Mutating a helical minibinder against a DUF411 protein

The surface covered by this two-helix, 69-residue minibinder was a patchwork of strands, proline-rich loops and a little helix on a DUF411 domain-containing protein from Gammaproteobacteria. All structures and binding outcomes described here were computational predictions, not laboratory measurements.

Target sequence: MNFGKKAHIVSTVSFFVTAFTFSPIAHSAETIEVWKSPTCGCCKKWVSHLEKNGFNVITHNTKKMQSIKDDFGVPKKLRSCHTAKIGQYIIEGHVPASDINELLKANPKDVKVLSAPGMPAGSPGMEMGKRFDPYPTVTYNTNKEFTLFNYHSE

Starting binder: GQSSDDEKYQNKYHRKMRKLYKKLLKYAKKAASKSATEKEKKKLEKEIKKIMEKMWKLYLEYIDYKKDQ

This is the structural model for those sequences.
Amino acid sequence: MNFGKKAHIVSTVSFFVTAFTFSPIAHSAETIEVWKSPTCGCCKKWVSHLEKNGFNVITHNTKKMQSIKDDFGVPKKLRSCHTAKIGQYIIEGHVPASDINELLKANPKDVKVLSAPGMPAGSPGMEMGKRFDPYPTVTYNTNKEFTLFNYHSE
Amino acid sequence: GQSSDDEKYQNKYHRKMRKLYKKLLKYAKKAASKSATEKEKKKLEKEIKKIMEKMWKLYLEYIDYKKDQ
């Protein structure tokens, strides 16, 4: 069963569906900045996933990833190999572009981080043949609460 | 390669997550029902939050197990 696209499943029945005003002229909708190790292959694959899904990506290669995560306030429980920023949100790890789009559309004011913790097999950039580990994406808010955002099982 | 114990652990994780997810969908459907009162919605939202916490904790245990492999 595919869980995606149902924002009301995240127990926030107050999500508003806004009529989408489409502008066909824009060649890139959203810019996302990504911090990663220069040698991280799975990070590069995640960047490619974002580009294929319409994001304009700016990469920052660094060997000091823990400092980046500390500065952005990424809780240790949520950490993965790379960290990204789009608008007010920190995107941690191999979060699918569809989840990022859902987050931006919902535009919650109290969410700080959206994470796919660890490196779950089968997440974008972590394709490992037929191997797939079901995984949640999780938000961290201004009240330091962790809330399941989405669940990916295929 | 992956050992037989690793496969058993992964299968247990998948089964537990599937059960929690089915329960989550059931409660989310009830909370979205037109016939649900505000009191019922509030109670269901609390139960949904508990299920989400269980799924989150189970996932943390799973990724910690994988780091030790």

The binder's first helix lay against target Pro134 and Tyr151. Its second ran past target Leu148, Phe146, Pro136 and Pro117, also reaching Lys77 and Asp133. Each step mutated the running best, initially the starting binder, and was judged against it.

Step 1. H14M replaced a first-helix histidine that rested on target Pro134. The variant scored below the running best. Methionine still touched the proline, so the contacts did not explain the drop, though histidine's polar ring may have better suited the neighborhood of target Asp133.

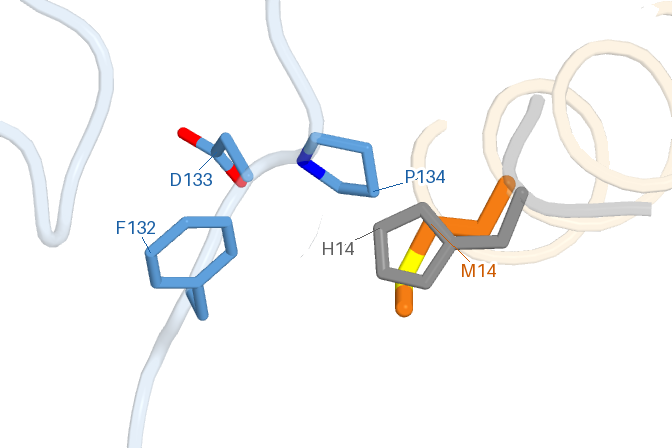
H14M beside target Asp133 and Pro134, with the old side chain in gray, the new one in orange and target residues in blue. Throughout, dashed lines are the polar contacts of just the one model drawn; the discussion ignores those that don't recur across predictions.

Step 2. Y21L put leucine in place of a first-helix tyrosine that lay against target Tyr151. It was predicted to diminish binding sharply, and the model could not place the binder with confidence. Leucine's shape perhaps matched this spot less well.

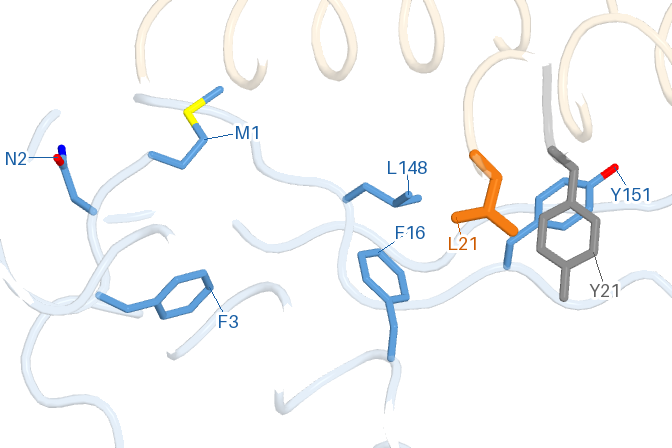
Y21L with target Leu148 and Tyr151.

Step 3. L25W enlarged a first-helix leucine that had no consistent contact with the target. The result was far inferior by the score, with no reliable docking. Tryptophan may have crowded the binder's own helices.

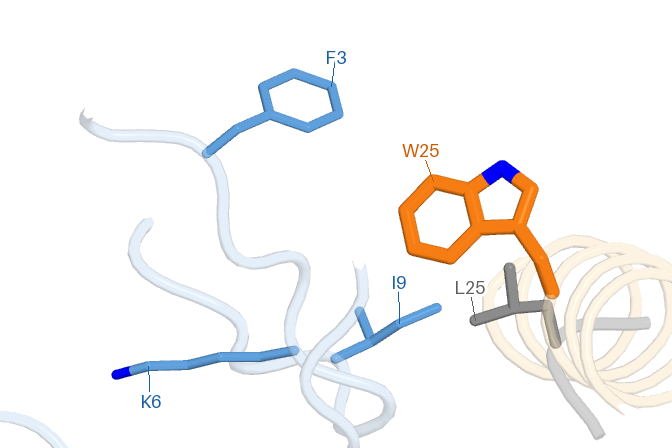
L25W with target Phe3, Lys6 and Ile9.

Step 4. M17F, E45Q and M55Q came together. Binder Met17 had touched target Tyr151, Met55 had touched Leu148 and Tyr151, and Glu45 had no steady partner. By the model, this variant was much less likely to bind, and its placement was uncertain. A polar amide at 55 plausibly suited that greasy patch poorly, but no mutation was isolated.

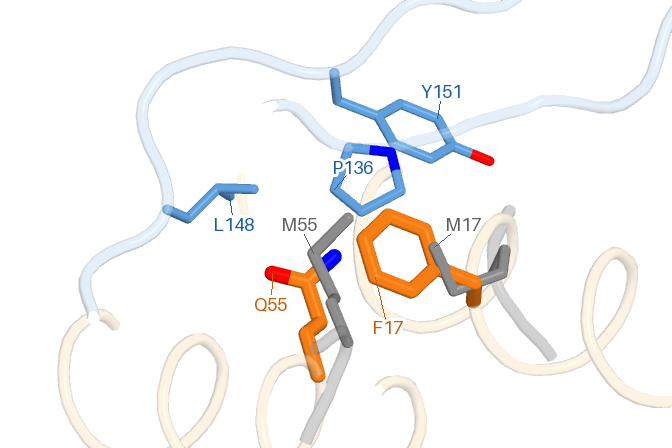
M17F and M55Q near target Pro136, Leu148 and Tyr151.

Step 5. A28Q lengthened a first-helix alanine that made no lasting target contact. It scored above the running best and was carried forward. Glutamine made no lasting contact either, leaving the gain unexplained.

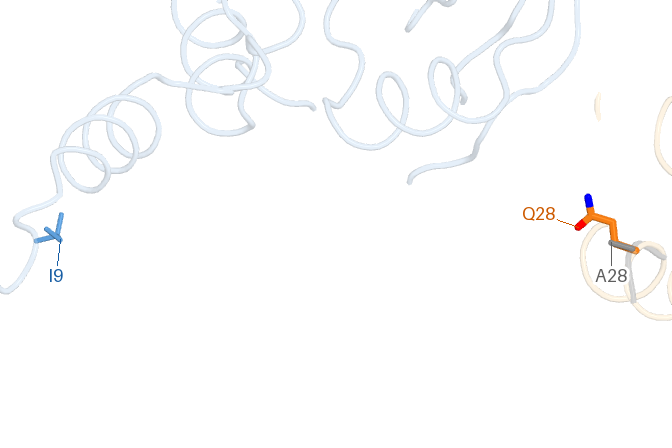
A28Q with target Ile9.

Step 6. Y62I exchanged a second-helix tyrosine that both leaned on target Asp133 and hydrogen-bonded to it. Predicted binding diminished greatly, and no trustworthy pose emerged. Isoleucine has no hydroxyl to offer a carboxylate, which probably mattered.

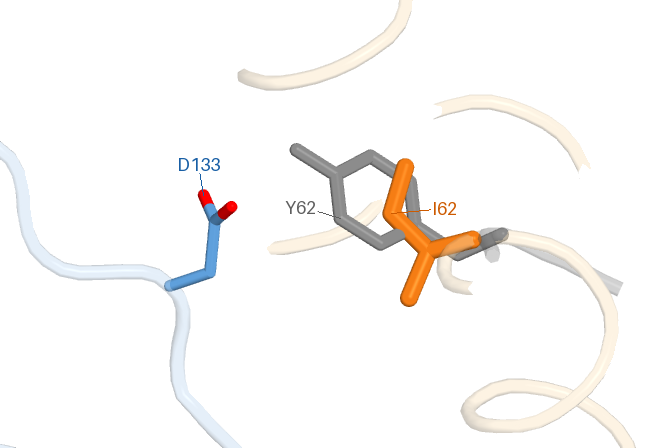
Y62I near target Asp133, with the variant laid onto the earlier design's pose.

Step 7. L60F changed a second-helix leucine that touched target Lys77 and Pro117. The mutation was predicted to boost binding and joined the running best. Phenylalanine kept those partners and added target Leu78 and Phe146, while binder Trp56 picked up target Thr147. The larger ring apparently filled a nonpolar hollow more completely.

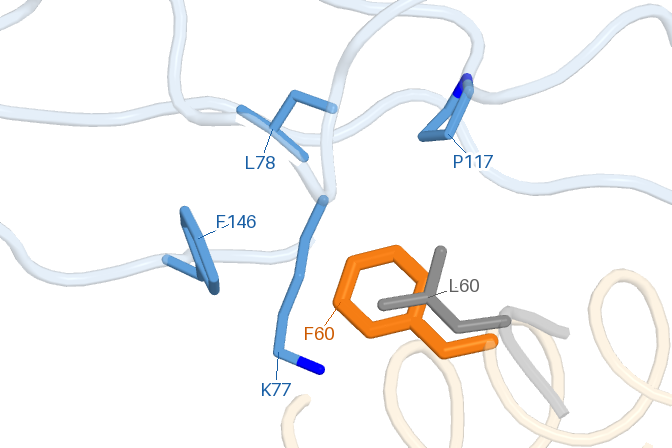
L60F among target Lys77, Leu78, Pro117 and Phe146.

Step 8. L24Q, Y59W and Y62R altered both helices. Binder Leu24 had grazed target Leu148, and Tyr62 had bonded to Asp133. Binder Tyr59 had nestled among target Pro117, Tyr135 and Pro136, hydrogen-bonding to the Pro117 backbone. The trio scored far below the running best and gave no dependable complex. Losing both tyrosine hydroxyls was a plausible cause, even though arginine can pair with aspartate.

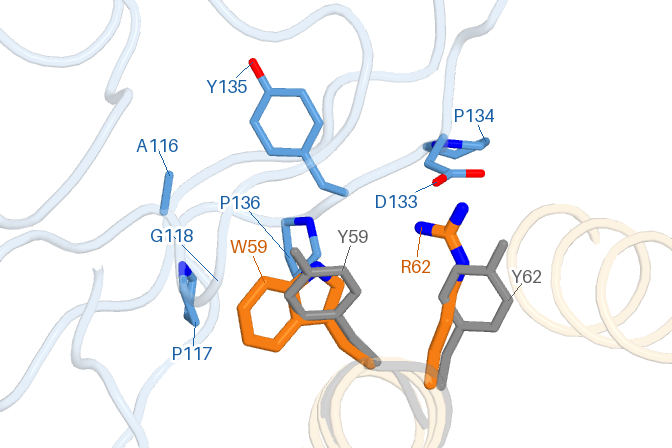
Y59W and Y62R near target Pro117, Asp133 and Pro136, with the variant laid onto the earlier design's pose.

Step 9. Y59K, on its own, replaced the tyrosine that bonded to target Pro117 and sat against Tyr135 and Pro136. The model rated this binder much less likely to bind and could not settle its position. Aromatic rings stack well on prolines, and a flexible, charged lysine was presumably a poor substitute.

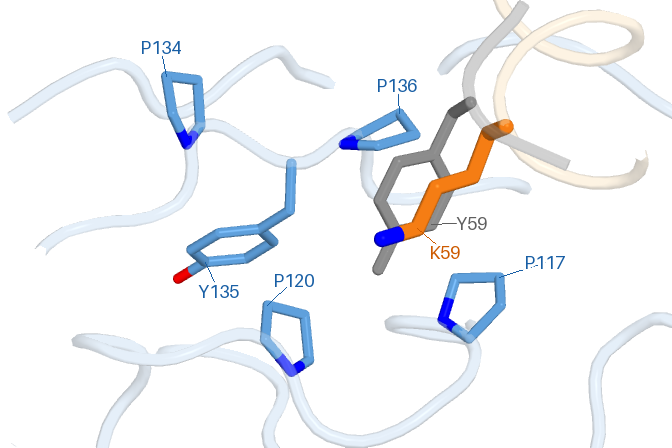
Y59K among target Pro117, Tyr135 and Pro136.

Step 10. Y21R, L24N and Y59K made three binder positions more polar. Their old side chains had met target Tyr151, the edge of Leu148, and the Pro117 region, respectively. By the score, the combination was greatly inferior, again without a credible pose. Y59K alone had done similar harm, so little could be learned about the others.

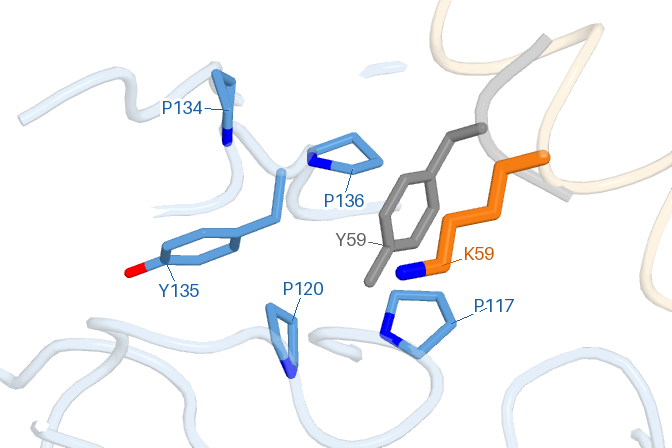
Y59K with target Pro117, Pro134 and Pro136.

Step 11. H14N, Y21L and M52F replaced residues touching target Pro134, Tyr151 and Leu148, respectively. Together they were predicted to diminish binding severely. Binder Asn14 and Leu21 kept those partners, and Phe52 spread onto target Val138, Phe146 and Thr147. However, the binder shifted, its Met55 left target Leu148 and Tyr151, and its Gln10 lost a hydrogen bond to target Asp133. The new ring may have displaced the helices, although Y21L was already costly alone.

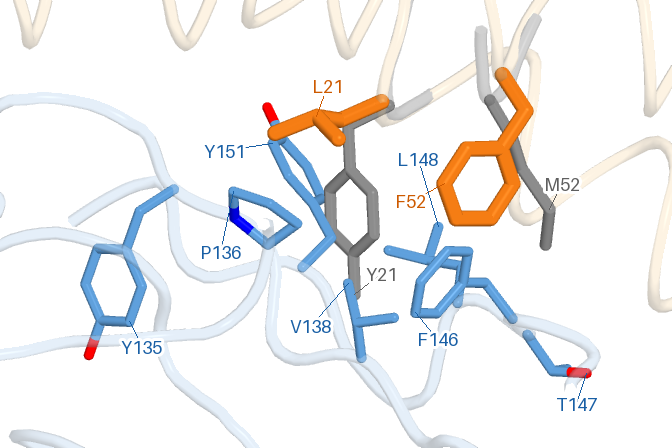
M52F and Y21L near target Phe146, Leu148 and Tyr151, with the old binder laid onto the new pose.

Step 12. F60W enlarged the ring that sat among target Lys77, Leu78, Pro117 and Phe146. This design scored far below the running best. Tryptophan only skimmed target Lys77, Pro117 and Gly118, suggesting that it was too big for the hollow.

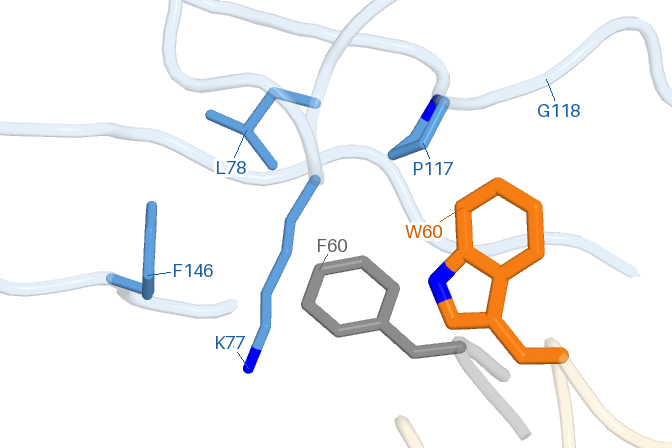
F60W with target Lys77, Leu78, Pro117 and Phe146.

Step 13. Y21L returned, now alongside binder Gln28 and Phe60, to replace the tyrosine against target Tyr151. The variant was far less likely to bind, by the model. This time leucine did reach Tyr151, so merely touching that ring seemed insufficient.

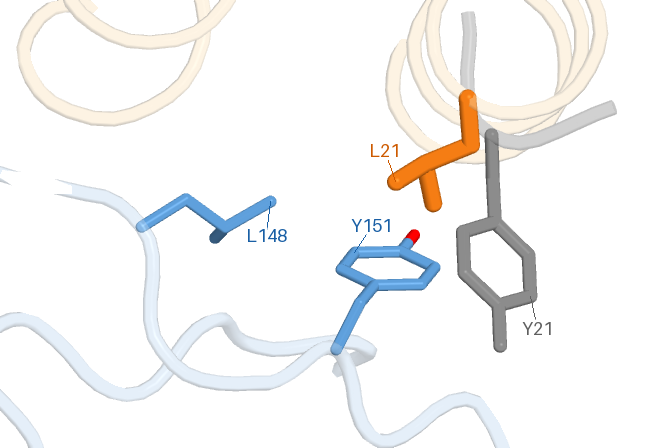
Y21L beside target Leu148 and Tyr151.

Step 14. R18S, L24F and M55Y were combined. Binder Arg18 had brushed target Tyr151, Leu24 had brushed Leu148, and Met55 had rested on both. The outcome was much inferior by the score. Binder Phe24 now pressed on target Leu148 and Tyr55 added Pro136, but binder Phe60 lost target Leu78 and Trp56 lost Thr147. Extra bulk may have loosened the neighboring fit.

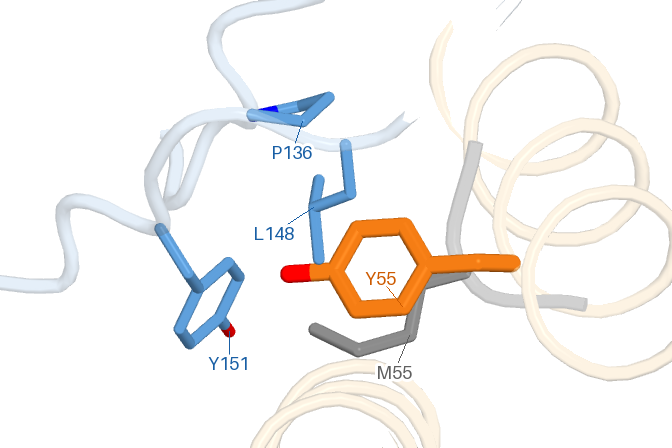
M55Y with target Pro136, Leu148 and Tyr151.

Step 15. Y21I, W56L and I63L replaced residues lying against target Tyr151, against Phe146 and Thr147, and against Pro117, respectively. The set was predicted to boost binding, and all three were kept. Binder Ile21 retained target Tyr151, Leu56 added Pro136, Val138 and Leu148, and Leu63 added Gly118. Binder Met17 moved from target Tyr151 to Pro134. The smaller leucine at 56 may have seated the helix more snugly, but the credit could not be divided. Position 21 evidently did not require a ring in this setting.

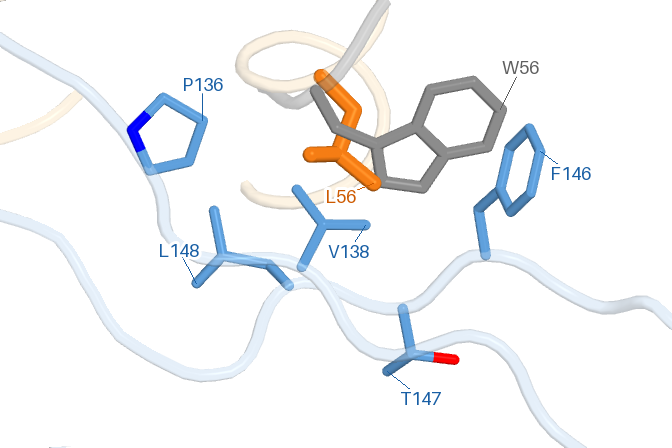
W56L among target Pro136, Val138, Phe146, Thr147 and Leu148.

Step 16. K12R, H14K and Q28A all fell in the first helix. Binder Lys12 had no regular partner, His14 now hydrogen-bonded to target Asp133 while touching Pro134, and Gln28 grazed Tyr151. The variant scored below the running best. Binder Lys14 kept only Pro134, and Arg18 lost its bond to the backbone of target Ser153. Those losses, or undoing A28Q, could have outweighed a new salt bridge from binder Asp6 to target Arg131.

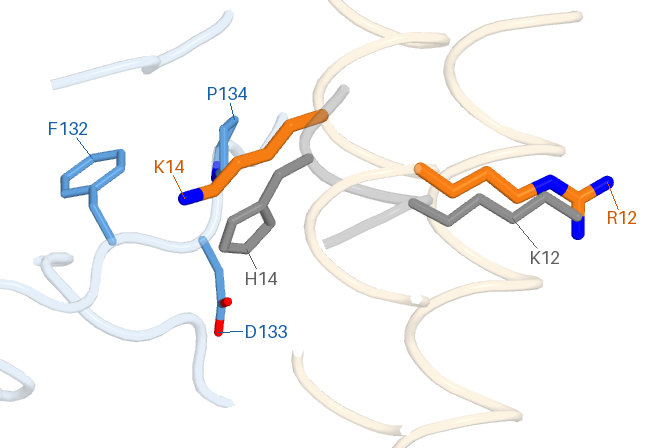
H14K and K12R near target Phe132, Asp133 and Pro134.

Step 17. Y13H, F60I and L63I came next. Binder Tyr13 had rested on target Pro134 and bonded to its backbone, Phe60 had filled the hollow by Leu78, and Leu63 had covered Pro117 and Gly118. The model judged the result less likely to bind. Binder His13 had no steady contact, Ile60 kept only target Lys77, and Ile63 only Pro117. Binder His14 and Tyr62 also lost their bonds to target Asp133. New polar links to target Lys76 and Lys77 apparently did not compensate.

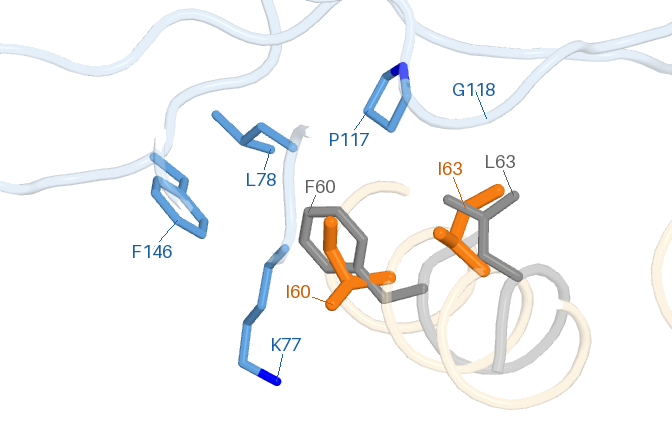
F60I and L63I near target Lys77, Pro117 and Phe146.

Step 18. Q10E, Q28N and F60R changed a glutamine grazing target Arg131 and Asp133, another grazing Tyr151, and the ring lodged by Leu78 and Phe146. Predicted binding diminished. Binder Glu10 found no partner, Asn28 and Arg60 touched the target only lightly, and the pose shifted, breaking the hydrogen bonds from binder Tyr13 and His14. Arginine was probably ill suited to a nonpolar site near target Lys77 and Arg79, though it was never tested alone.

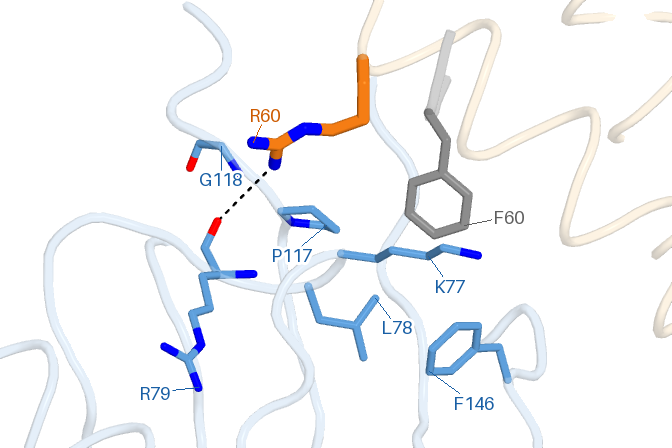
F60R with target Lys77, Leu78, Arg79 and Phe146.

Step 19. Q10Y replaced the first-helix glutamine at the fringe of target Arg131 and Asp133. It was inferior by the score. Tyrosine settled against Arg131, but binder His14 no longer packed against target Asp133, possibly an unfavorable trade.

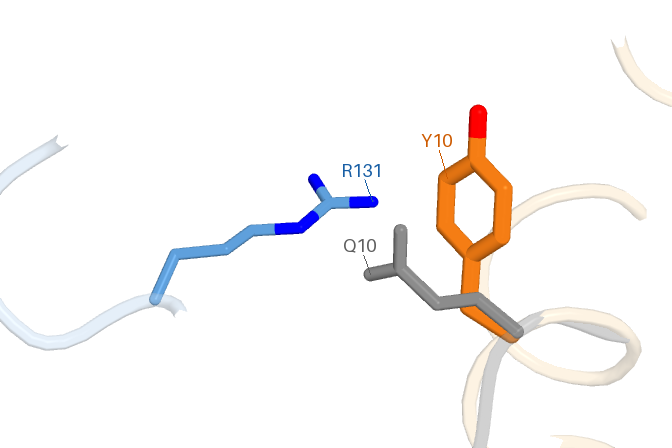
Q10Y beside target Arg131, with the old binder laid onto the new pose.

The overall best was the design from step 15, carrying Y21I, A28Q, W56L, L60F and I63L. It scored far above the starting binder, and its modelled interface was confident.

Final binder: GQSSDDEKYQNKYHRKMRKLIKKLLKYQKKAASKSATEKEKKKLEKEIKKIMEKMLKLYFEYLDYKKDQ

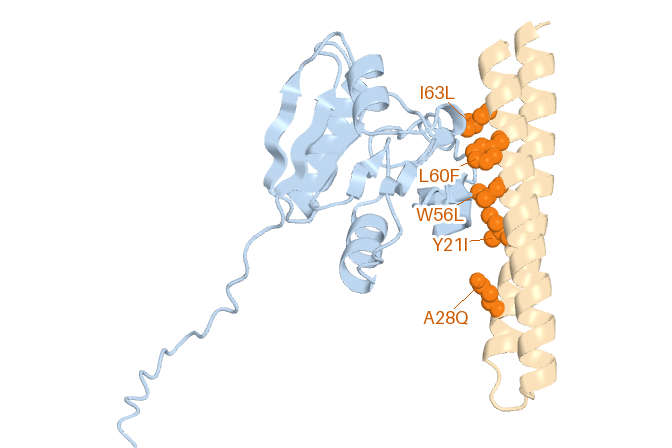
The final complex, with the target in pale blue, the binder in pale orange and side chains that differ from the start as orange spheres.

For this target, the predictions favored a closely fitted nonpolar center. Binder position 60 did best with phenylalanine against target Leu78, Pro117 and Phe146. Binder Leu56 and Leu63 flanked it, Met52 and Met55 covered target Leu148, and Ile21, Leu24 and Leu25 met target Tyr151. The support for Ile21, Leu56 and Leu63 applied to them as a group.

The predictions also favored keeping polar anchors: binder Tyr59 on the target's Pro117 backbone, Tyr13 on the Pro134 backbone, and His14 and Tyr62 on Asp133, where binder Lys66 formed a salt bridge. Glutamine at 28 helped for no evident reason. The predictions disfavored tryptophan at 25 or 60, leucine at 21, and replacing the tyrosines at 59 or 62. Added contacts were no guarantee of a gain when existing ones were disturbed.